# Covering a helical face of toxin Doc

The surface covered here is a run of helices on the target, with short loops at its edges. Greasy side chains and aromatic rings sit next to charged ones, so a binder has to satisfy both. The target is toxin Doc, the toxin half of a bacteriophage toxin–antitoxin pair. The binder is a minibinder of 91 residues. Every structure and every outcome below is computed, not measured, and experiments might rank these designs differently.

Target, toxin Doc: MTHYLTLPEVLNLAERLRTSEVRDYGLLDSALARPQSSVFGQDAYPDIWEKAAALMESLARNHGLVDGNKRIAWYATWVFLHMNGHPLDAAFDVDEAERFVLDVCQGALDVPKIAAQLPKFAR

Starting design: MEIPEEVYEELEEQATIFLVRKLERLAPRLSGEGAAEARRIIETIREHPEEVALPLAMPVVGYEDEPPEAKDEFVRELARAAVRLLREAAQ

In silico complex, binder last:
């Protein structure tokens, strides 16, 4: 069963990142709900990597926080993946990760492309 | 339900790796004073990761395109933030 991040969990993470000032709780909540969206009774994002990609895209681009939307998008995504059995590789490529996060935040990657790249950083 | 503390511990390690590598790559582009400050920040992060790693986490910074004084100012701001975090932890 998939563990989905809740608003309290993400707000606690944002506090650890010192970026917990919320601009719009509705936008933040919407980003957290997106991975478990259904269409006609079926998961909109059935694959765990697509679920993570939907989360990351929405956190990065919805701007639910006053500041730190890039940070929360990266770290919340890896919390989600870790809690679902896919922790980040401690030897991850930092420069590639930075480029990837920038591309997501700028809208250069859609959900399928984000989902295709996330496994490259996983253990 | 809460995010498990072991997950936060892994995030702290990953943030440390990220920060250290970014500062090491930035150091040759800093003034001598800025480079010395970057080394002190790296030492601080490695000694006190649970206090500073996540608050200082900066996964995306476009500083390669920034003028040199902006890079030095970024490092000074990071150093001030690190000192503030350690003072708060000691109280």
């Amino acid at each position: 069963m998939t563990h989905y991040l809740t608003l309290p969990e993400v707000l606690n993470l944002a506090e650890r990142l010192r970026t917990s000032e919320v601009r719009d709780y509705g936008l933040l909540d919407s980003a957290l709900a997106r991975p478990q969206s259904s269409v006609f009774g079926q998961d909109a994002y059935p694959d765990i990597w697509e679920k993570a990609a939907a989360l990351m895209e929405s956190l990065a681009r919805n701007h639910g926080l006053v500041d730190g939307n890039k940070r929360i998008a990266w770290y919340a995504t890896w919390v989600f993946l870790h809690m679902n059995g896919h922790p980040l590789d401690a030897a991850f490529d930092v420069d590639e990760a930075e480029r990837f996060v920038l591309d997501v935040c700028q809208g250069a990657l859609d959900v399928p492309k984000i989902a295709a790249q996330l496994p490259k950083f996983a253990r | 339900m809460e995010i498990p503390e072991e997950v936060y511990e892994e995030l702290e390690e990953q943030a440390t790796i990220f920060l250290v590598r970014k500062l090491e790559r930035l150091a040759p582009r800093l003034s001598g004073e800025g480079a010395a400050e970057a080394r002190r920040i790296i030492e601080t992060i490695r000694e006190h990761p649970e206090e500073v790693a996540l608050p200082l986490a900066m996964p995306v910074v476009g500083y390669e395109d920034e003028p040199p004084e902006a890079k030095d100012e970024f490092v000074r701001e990071l150093a001030r933030a690190a000192v503030r975090l350690l003072r708060e932890a000691a109280q």

In the starting model, binder helix 1 does most of the work. It runs from the target's N12, L13 and R16, past V79 and H82, to F92, V94 and the acidic pair D95 and E98. Binder helix 3, the loop after it and helix 4 cover the target's R16, L17, R18, R71 and Y75. This design is the first parent. A mutation is carried forward only when its design is predicted to bind more tightly than the parent.

## Helix 1 and the neighboring loops

What happens if four mutations arrive together: L11->R, E13->K, F18->M and V60->I? In the parent, the binder's L11 lies against the target's V79, and F18 covers the target's F92 and V94. E13 has no steady partner, and V60 only grazes the target's E98. The new design is predicted to bind much more weakly, so the parent stays. R11 now leans on the target's Y75 instead of V79, while M18 keeps both of its neighbors and I60 gains a backbone hydrogen bond to E98. Placing a charge where a greasy side chain met V79 may be part of the cost, but the four changes can't be separated.

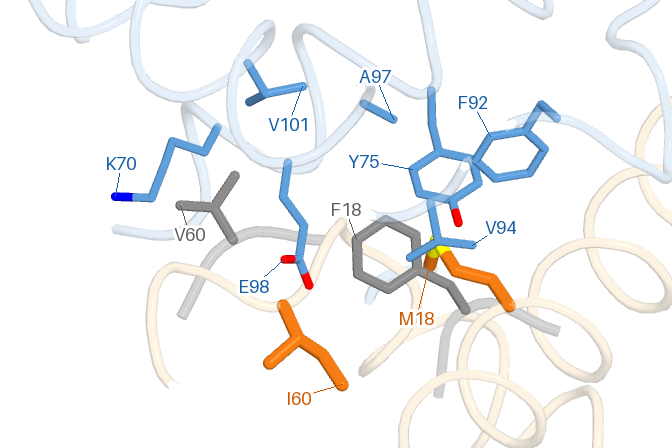
Close-up of F18->M and V60->I, with the old side chains gray, the new ones orange and the target's K70, Y75, F92, V94, A97, E98 and V101 blue. In every panel, a dashed line is a polar contact in that particular model; the text goes by what most predictions agree on, which may be fewer bonds.

Would a smaller change on the same helix matter? V7->T stands alone, at a binder residue that touches the target's V79 and H82. The design is predicted to bind more weakly, and the parent is kept. T7 still reaches V79 but loses H82, and the binder's K22 drops its contact with V94 farther along. The likely reason is that threonine is more polar than valine and suits this greasy contact less well.

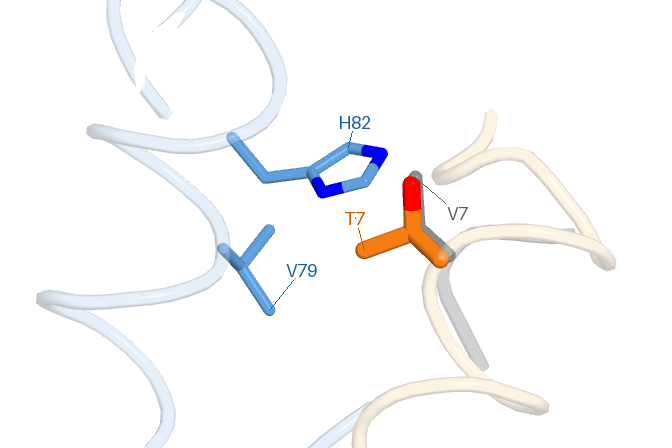
Close-up of V7->T beside the target's V79 and H82.

Can the loops offer more surface? M1->L and A57->Y are made together. The binder's M1 rests on the target's H3, and its small A57 sits against the target's Y75. This design, too, is predicted to bind more weakly, leaving the parent in place. L1 loses H3 and only brushes E9, while Y57 covers both W74 and Y75. More aromatic contact brings no predicted gain here; tyrosine's bulk may fit poorly, though the change at M1 could also contribute.

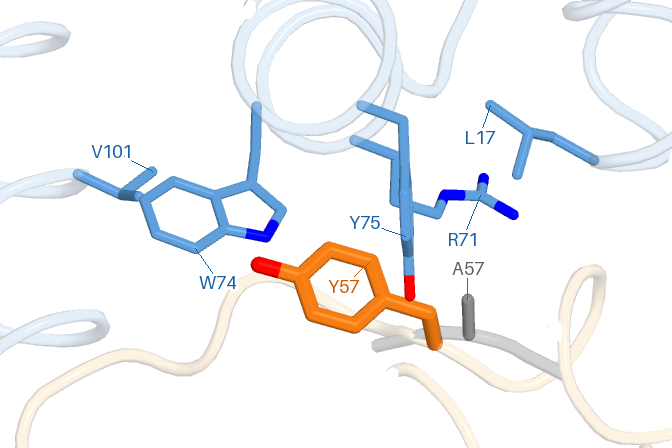
Close-up of A57->Y with the target's L17, R71, W74, Y75 and V101.

## The acidic end and the N12–R16 corner

How much do the positive charges near the end of helix 1 matter? K22->A and R25->G remove two of them. In the parent, the binder's K22 forms salt bridges with the target's D95 and E98 and touches V94, while R25 pairs with D95. The result is predicted to bind more weakly, so both charges stay in the parent. A22 merely skims V94 and E98, and G25 reaches nothing steadily. New contacts from the binder's Q14 to A90 and M58 to K70 don't make up for it in the prediction. Losing positive charge opposite two acids is a sensible explanation for the pair, though not for either mutation alone.

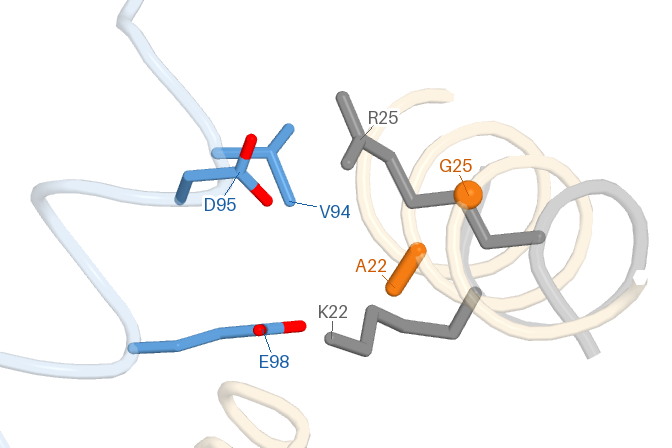
Close-up of K22->A and R25->G facing the target's V94, D95 and E98.

What if the opposite corner is trimmed as well? Y8->L, R21->Q, L54->A and P55->K come as a set. The binder's Y8 hydrogen-bonds to the target's N12 and to the backbone of L13, and also covers L13 and R16. R21 touches V94, L54 lies on R16 and L17, and P55 meets R18. The design is predicted to bind much more weakly, and the parent survives again. The model doesn't place the new side chains reliably, so their contacts can't be read. Leucine cannot make tyrosine's side-chain hydrogen bonds, which may matter, but no single change can be blamed.

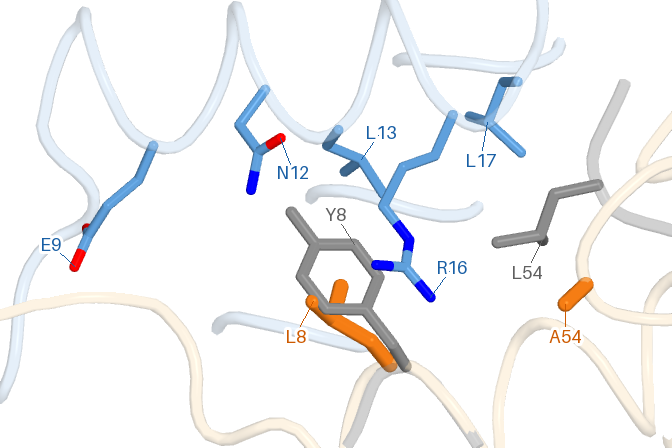
Close-up of Y8->L and L54->A near the target's E9, N12, L13, R16 and L17.

## Helix 4 beside R18

Does the binder's E88 need its charge? In the parent it forms a salt bridge with the target's R18, and E88->W swaps that charge for a large aromatic ring. The design is predicted to bind about as tightly as the parent, which is therefore retained. W88 lies against R18, the binder's P55 and M58 pick up L17 and W74, and L54 lets go of R16. Contact with the broad aromatic side chain may roughly offset the lost charge pair.

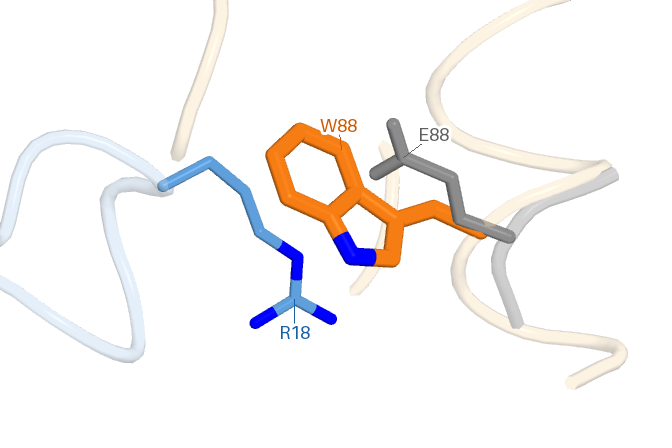
Close-up of E88->W at the target's R18, with the old binder laid onto the new pose.

What if that residue stays acidic but gets shorter, while three greasy positions change too? The mutations are A15->V, I17->V, V60->L and E88->D. The binder's A15 grazes the target's Y75, I17 brushes A90, F92 and V94, V60 skims E98, and E88 holds its salt bridge to R18. Together they give a design predicted to bind more weakly, so none is adopted. V15 presses more firmly on Y75, V17 keeps only a light touch on A90, L60 changes little, and D88 has no steady partner. Aspartate's shorter side chain may explain the lost salt bridge, but not necessarily the whole outcome.

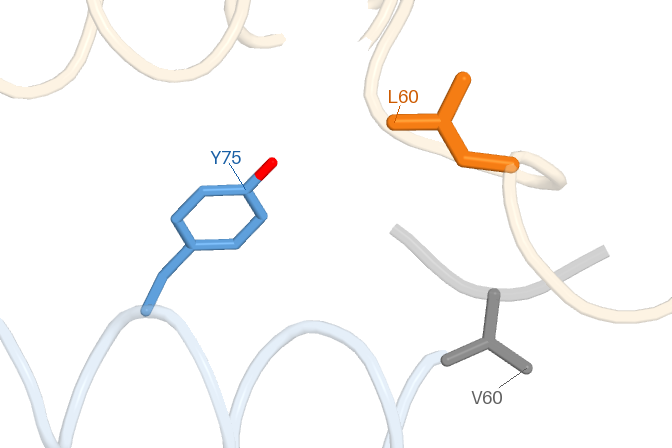
Close-up of V60->L near the target's Y75, with the old binder laid onto the new pose.

Could a second helix 4 residue take hold of R18? L85->Q puts a polar side chain where the binder's leucine only grazes that arginine. The design is predicted to bind more weakly, even though Q85 does form a hydrogen bond with the target's R18 and lies against it. Meanwhile, Y8 loses its hydrogen bond to the backbone of the target's L13, and K22 loses V94. Those distant losses may outweigh the local gain. The parent keeps L85.

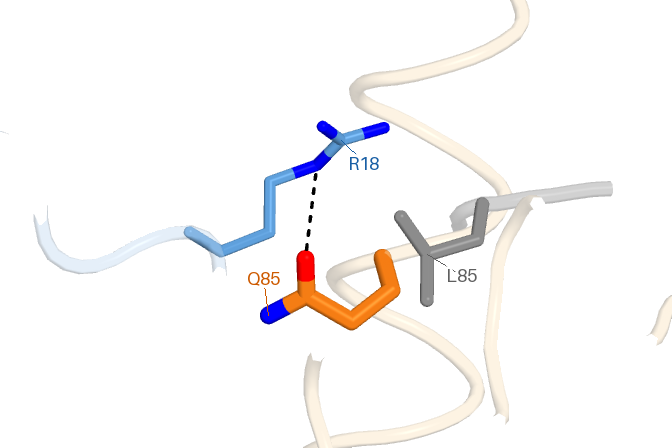
Close-up of L85->Q at the target's R18.

## From Y75 to the far end of helix 1

What about a negative charge at loop position 57, with the target's R71 nearby? A57->E replaces the small alanine that rests on the target's Y75. The design is predicted to bind much more weakly, and A57 remains in the parent. E57 touches both R71 and Y75, yet no salt bridge appears. Elsewhere, the binder's Y8 loses its hydrogen bond to L13's backbone and E10 loses its contact with H82. The larger, charged side chain may disturb the fit, but the local contacts alone don't explain so large a drop.

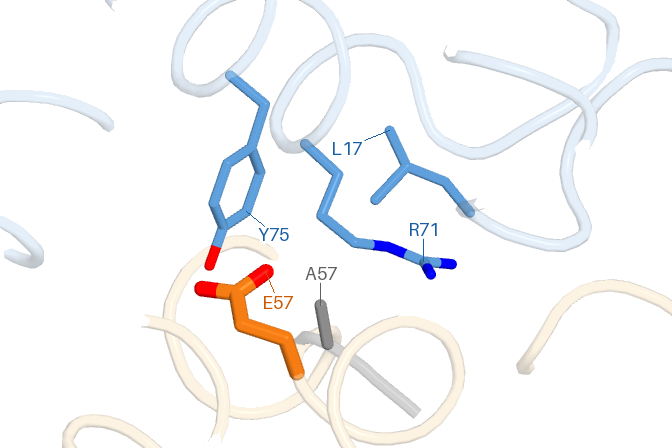
Close-up of A57->E with the target's L17, R71 and Y75.

Now suppose several contact positions on the helix 1 side change at once: E2->D, V7->I, Q14->H and F18->W. In the parent, the binder's E2 grazes the target's E9, V7 touches V79 and H82, Q14 covers L88 and F92, and F18 sits on F92 and V94. This design is predicted to bind more tightly, and all four mutations pass into a new parent. D2 hydrogen-bonds to N12, and I7 adds M83 to its contacts. H14 hydrogen-bonds to L88's backbone and also meets A90, while W18 spreads over W74, F92, V94, A97 and E98. Larger greasy and aromatic surfaces plausibly help, but the gain belongs to the group.

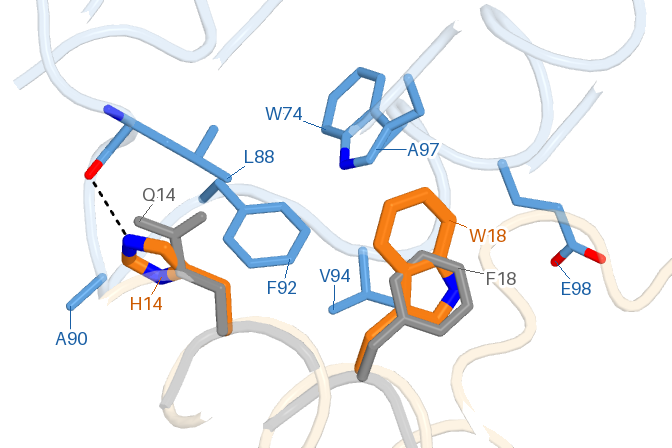
Close-up of F18->W and Q14->H with the target's W74, L88, A90, F92, V94, A97 and E98.

## The N-terminal loop and the middle of helix 1

Can the start of the binder be tightened further? P4->I and E5->D are paired on the new parent, where the binder's P4 grazes the target's M83 and E5 forms a salt bridge with R16. The design is predicted to bind more weakly, so P4 and E5 stay. I4 settles on M83, but the neighboring I3 loses E9, V79 and M83, and D5 hardly reaches R16. One greasy residue may be displacing another, with the shorter acid as a possible second cost.

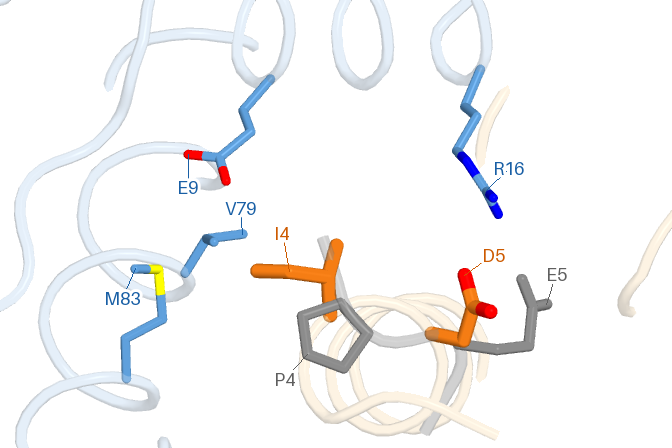
Close-up of P4->I and E5->D near the target's E9, R16, V79 and M83.

Is there room for an aromatic ring in the middle of helix 1? A15->F tests this at a binder residue that only brushes the target's Y75. The design is predicted to bind much more weakly, and the parent holds. F15 does cover W74 and Y75, and Y8 gains a hydrogen bond to N12. But H14 loses its bond to L88's backbone, and A57 loses Y75. Phenylalanine is probably too large for this spot.

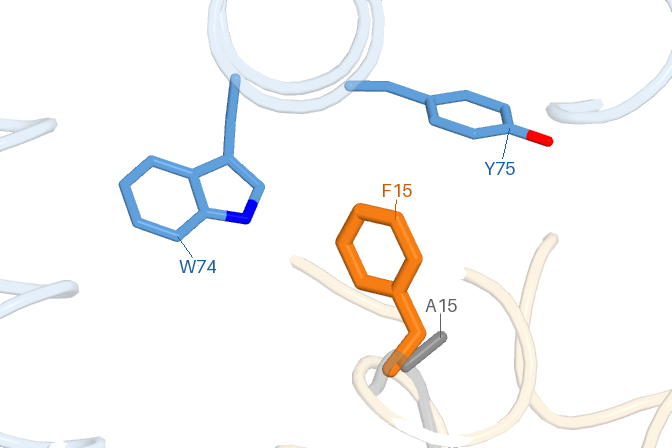
Close-up of A15->F against the target's W74 and Y75.

Would a polar group at that site do better? A15->E is joined by I3->V, which trims a binder residue touching the target's E9, V79 and M83. The pair is predicted to bind much more weakly, and neither mutation is kept. V3 holds all three of its contacts, and E15 hydrogen-bonds to Y75, but the whole binder shifts. D2 ends up near E9, another negative charge, while E10 loses H82, H14 loses L88's backbone and K22 loses V94. Glutamate's size may again be a problem, although the two changes aren't separated.

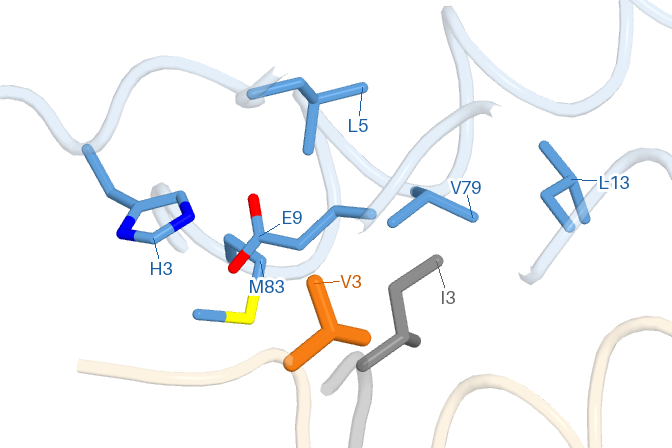
Close-up of I3->V with the target's H3, L5, E9, L13, V79 and M83.

## Charges along helix 1

Does the binder's E10 earn its place? It touches the target's H82 and forms a salt bridge with R123; E10->L removes the charge. The design is predicted to bind about as tightly, so the parent is unchanged. L10 moves its contact to L88, and the binder's E50 now pairs with R16. A new greasy contact and a new salt bridge may together balance what was lost.

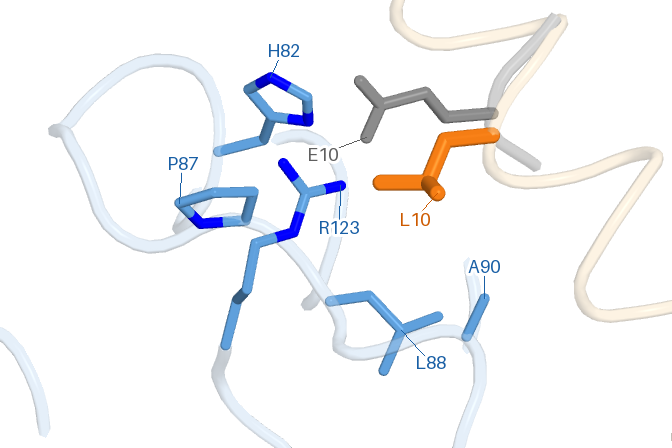
Close-up of E10->L among the target's H82, P87, L88, A90 and R123.

And E5, with its salt bridge to the target's R16? E5->A deletes that interaction without changing anything else. Again the design is predicted to bind about as tightly, and again the parent stands. A5 has no steady contact with the target. The salt bridge seems to add little here, perhaps because it is exposed to water, where such pairs often contribute modestly.

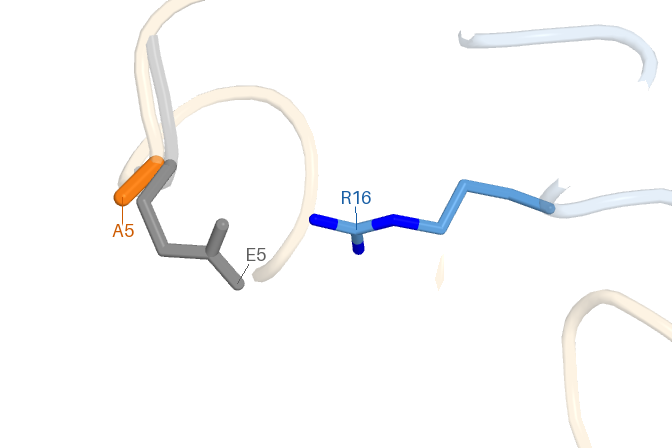
Close-up of E5->A at the target's R16.

What if P4->I returns, this time with L85->V? The binder's P4 and L85 only graze the target's M83 and R18. The design is predicted to bind much more weakly, and both original residues stay. I4 touches E9 and M83, V85 touches nothing steadily, and the binder shifts. Y8 moves to V79 and the backbone of E9, E51 offers a backbone hydrogen bond to R18, and I3 once more loses E9, V79 and M83. Crowding next to I3 is a likely contributor, but L85->V may share the blame.

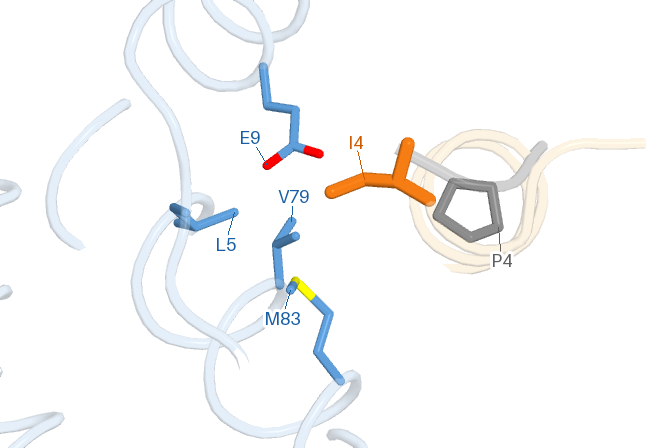
Close-up of P4->I with the target's L5, E9, V79 and M83.

Should a positive charge face a positive charge? E12->R replaces a binder glutamate that grazes the target's R16. The design is predicted to bind more tightly, and R12 joins the parent. Yet it sits close to R16 with like charge. H14's bond to L88's backbone, K22's salt bridge with D95 and V61's backbone bond to E98 all disappear as well. Nothing in the contacts explains this gain.

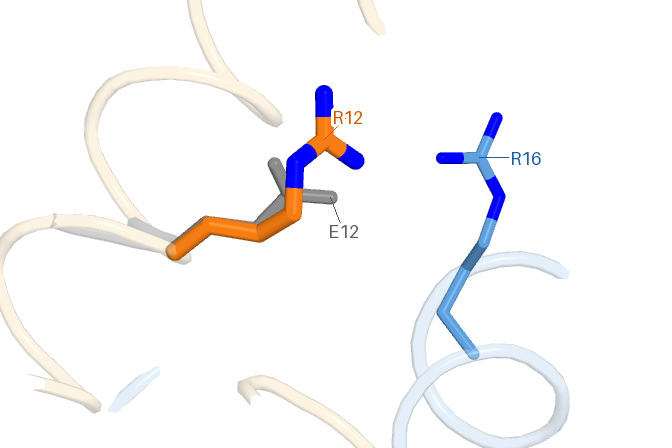
Close-up of E12->R beside the target's R16.

## Tyrosine 8 and the approach to D95

Can a larger ring improve on the binder's Y8, which hydrogen-bonds to the backbone of the target's L13 and covers L13 and R16? Y8->W is the only change. The design is predicted to bind more weakly, so tyrosine remains. W8 touches N12, L13 and R16 but loses the hydrogen bond. D2 also loses N12 and E5 loses R16, while E10 gains contacts with H82, P87 and L88. The extra aromatic surface seems not to replace tyrosine's well-placed polar group.

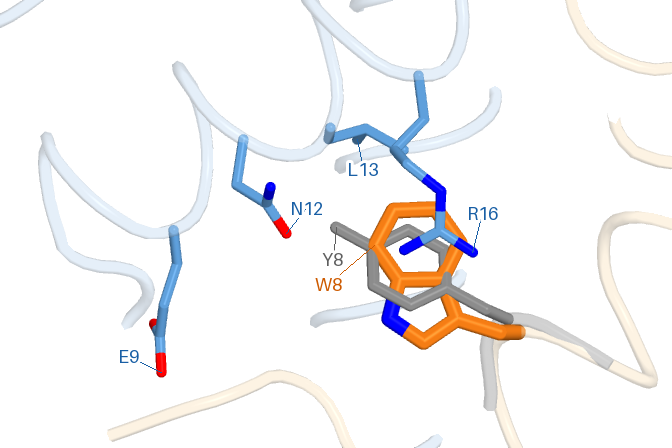
Close-up of Y8->W with the target's E9, N12, L13 and R16.

Finally for this end of the helix, does R21 have to be an arginine? It touches the target's V94 and forms a salt bridge with D95. R21->H comes with I41->L, a swap on binder helix 2 that has no steady target contact before or after. The design is predicted to bind more tightly, and both mutations are carried forward. H21 covers V94 and D95 and hydrogen-bonds to D95, while the binder's P59 and V60 gain K70, and V60 also reaches V101. Histidine can combine ring contact with a polar bond, a plausible reason, but I41->L may contribute too.

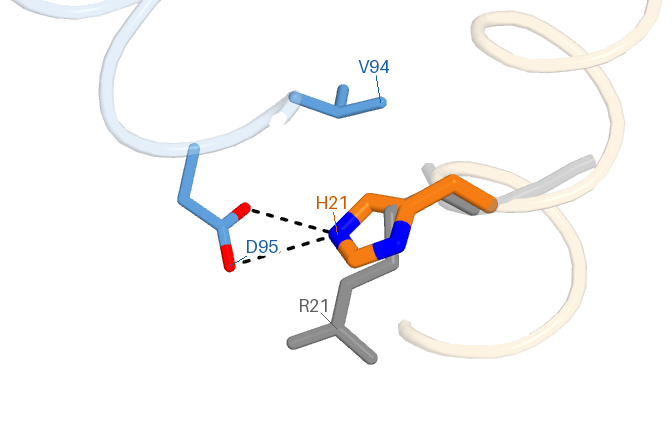
Close-up of R21->H at the target's V94 and D95.

## The assembled interface

That design is the overall best. It carries E2->D, V7->I, E12->R, Q14->H, F18->W, R21->H and I41->L, and is predicted to bind much more tightly than the starting design. The model places its interface with confidence.

Best design: MDIPEEIYEELREHATIWLVHKLERLAPRLSGEGAAEARRLIETIREHPEEVALPLAMPVVGYEDEPPEAKDEFVRELARAAVRLLREAAQ

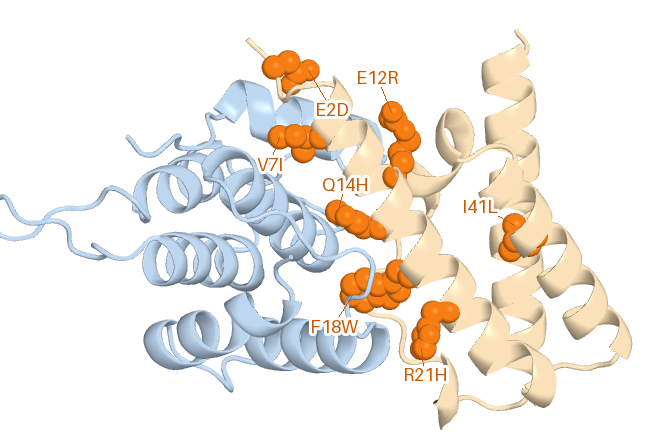
The whole final complex, with the target pale blue, the binder pale orange and the side chains that differ from the start shown as orange spheres.

## What this target wants from a binder

The predictions favor a helix that changes character along its length. Near the target's N12, L13 and R16, tyrosine at binder position 8 suits the site better than tryptophan, probably because it pairs ring contact with a hydrogen bond. Over V79, H82 and M83, position 7 favors a greasy side chain: threonine alone is worse, while isoleucine appears in a successful group. I3 shares this patch, and both designs with isoleucine at position 4 lose its contacts and fare worse.

Toward F92, V94 and A97, a broad aromatic at position 18 looks useful, though tryptophan arrived with three other mutations. Around D95 and E98, the predictions favor keeping K22 and R25, which were tested only as a pair. Histidine at position 21 also suits D95, with the caveat that I41->L came with it.

Near Y75, small is safer. Phenylalanine at position 15 and glutamate at position 57 are each much worse alone, and the other larger residues tried at these positions also sit in weaker designs. Touching more of the target is clearly no guarantee of tighter predicted binding.

Not every charge pair matters equally. E5 and E10 can each lose their charge, and E88 can become tryptophan, with little predicted change. At position 85, leucine is preferred to glutamine, despite the latter's hydrogen bond to R18. Arginine at position 12 helps for reasons the contacts don't show, so it is better treated as an observation than a rule.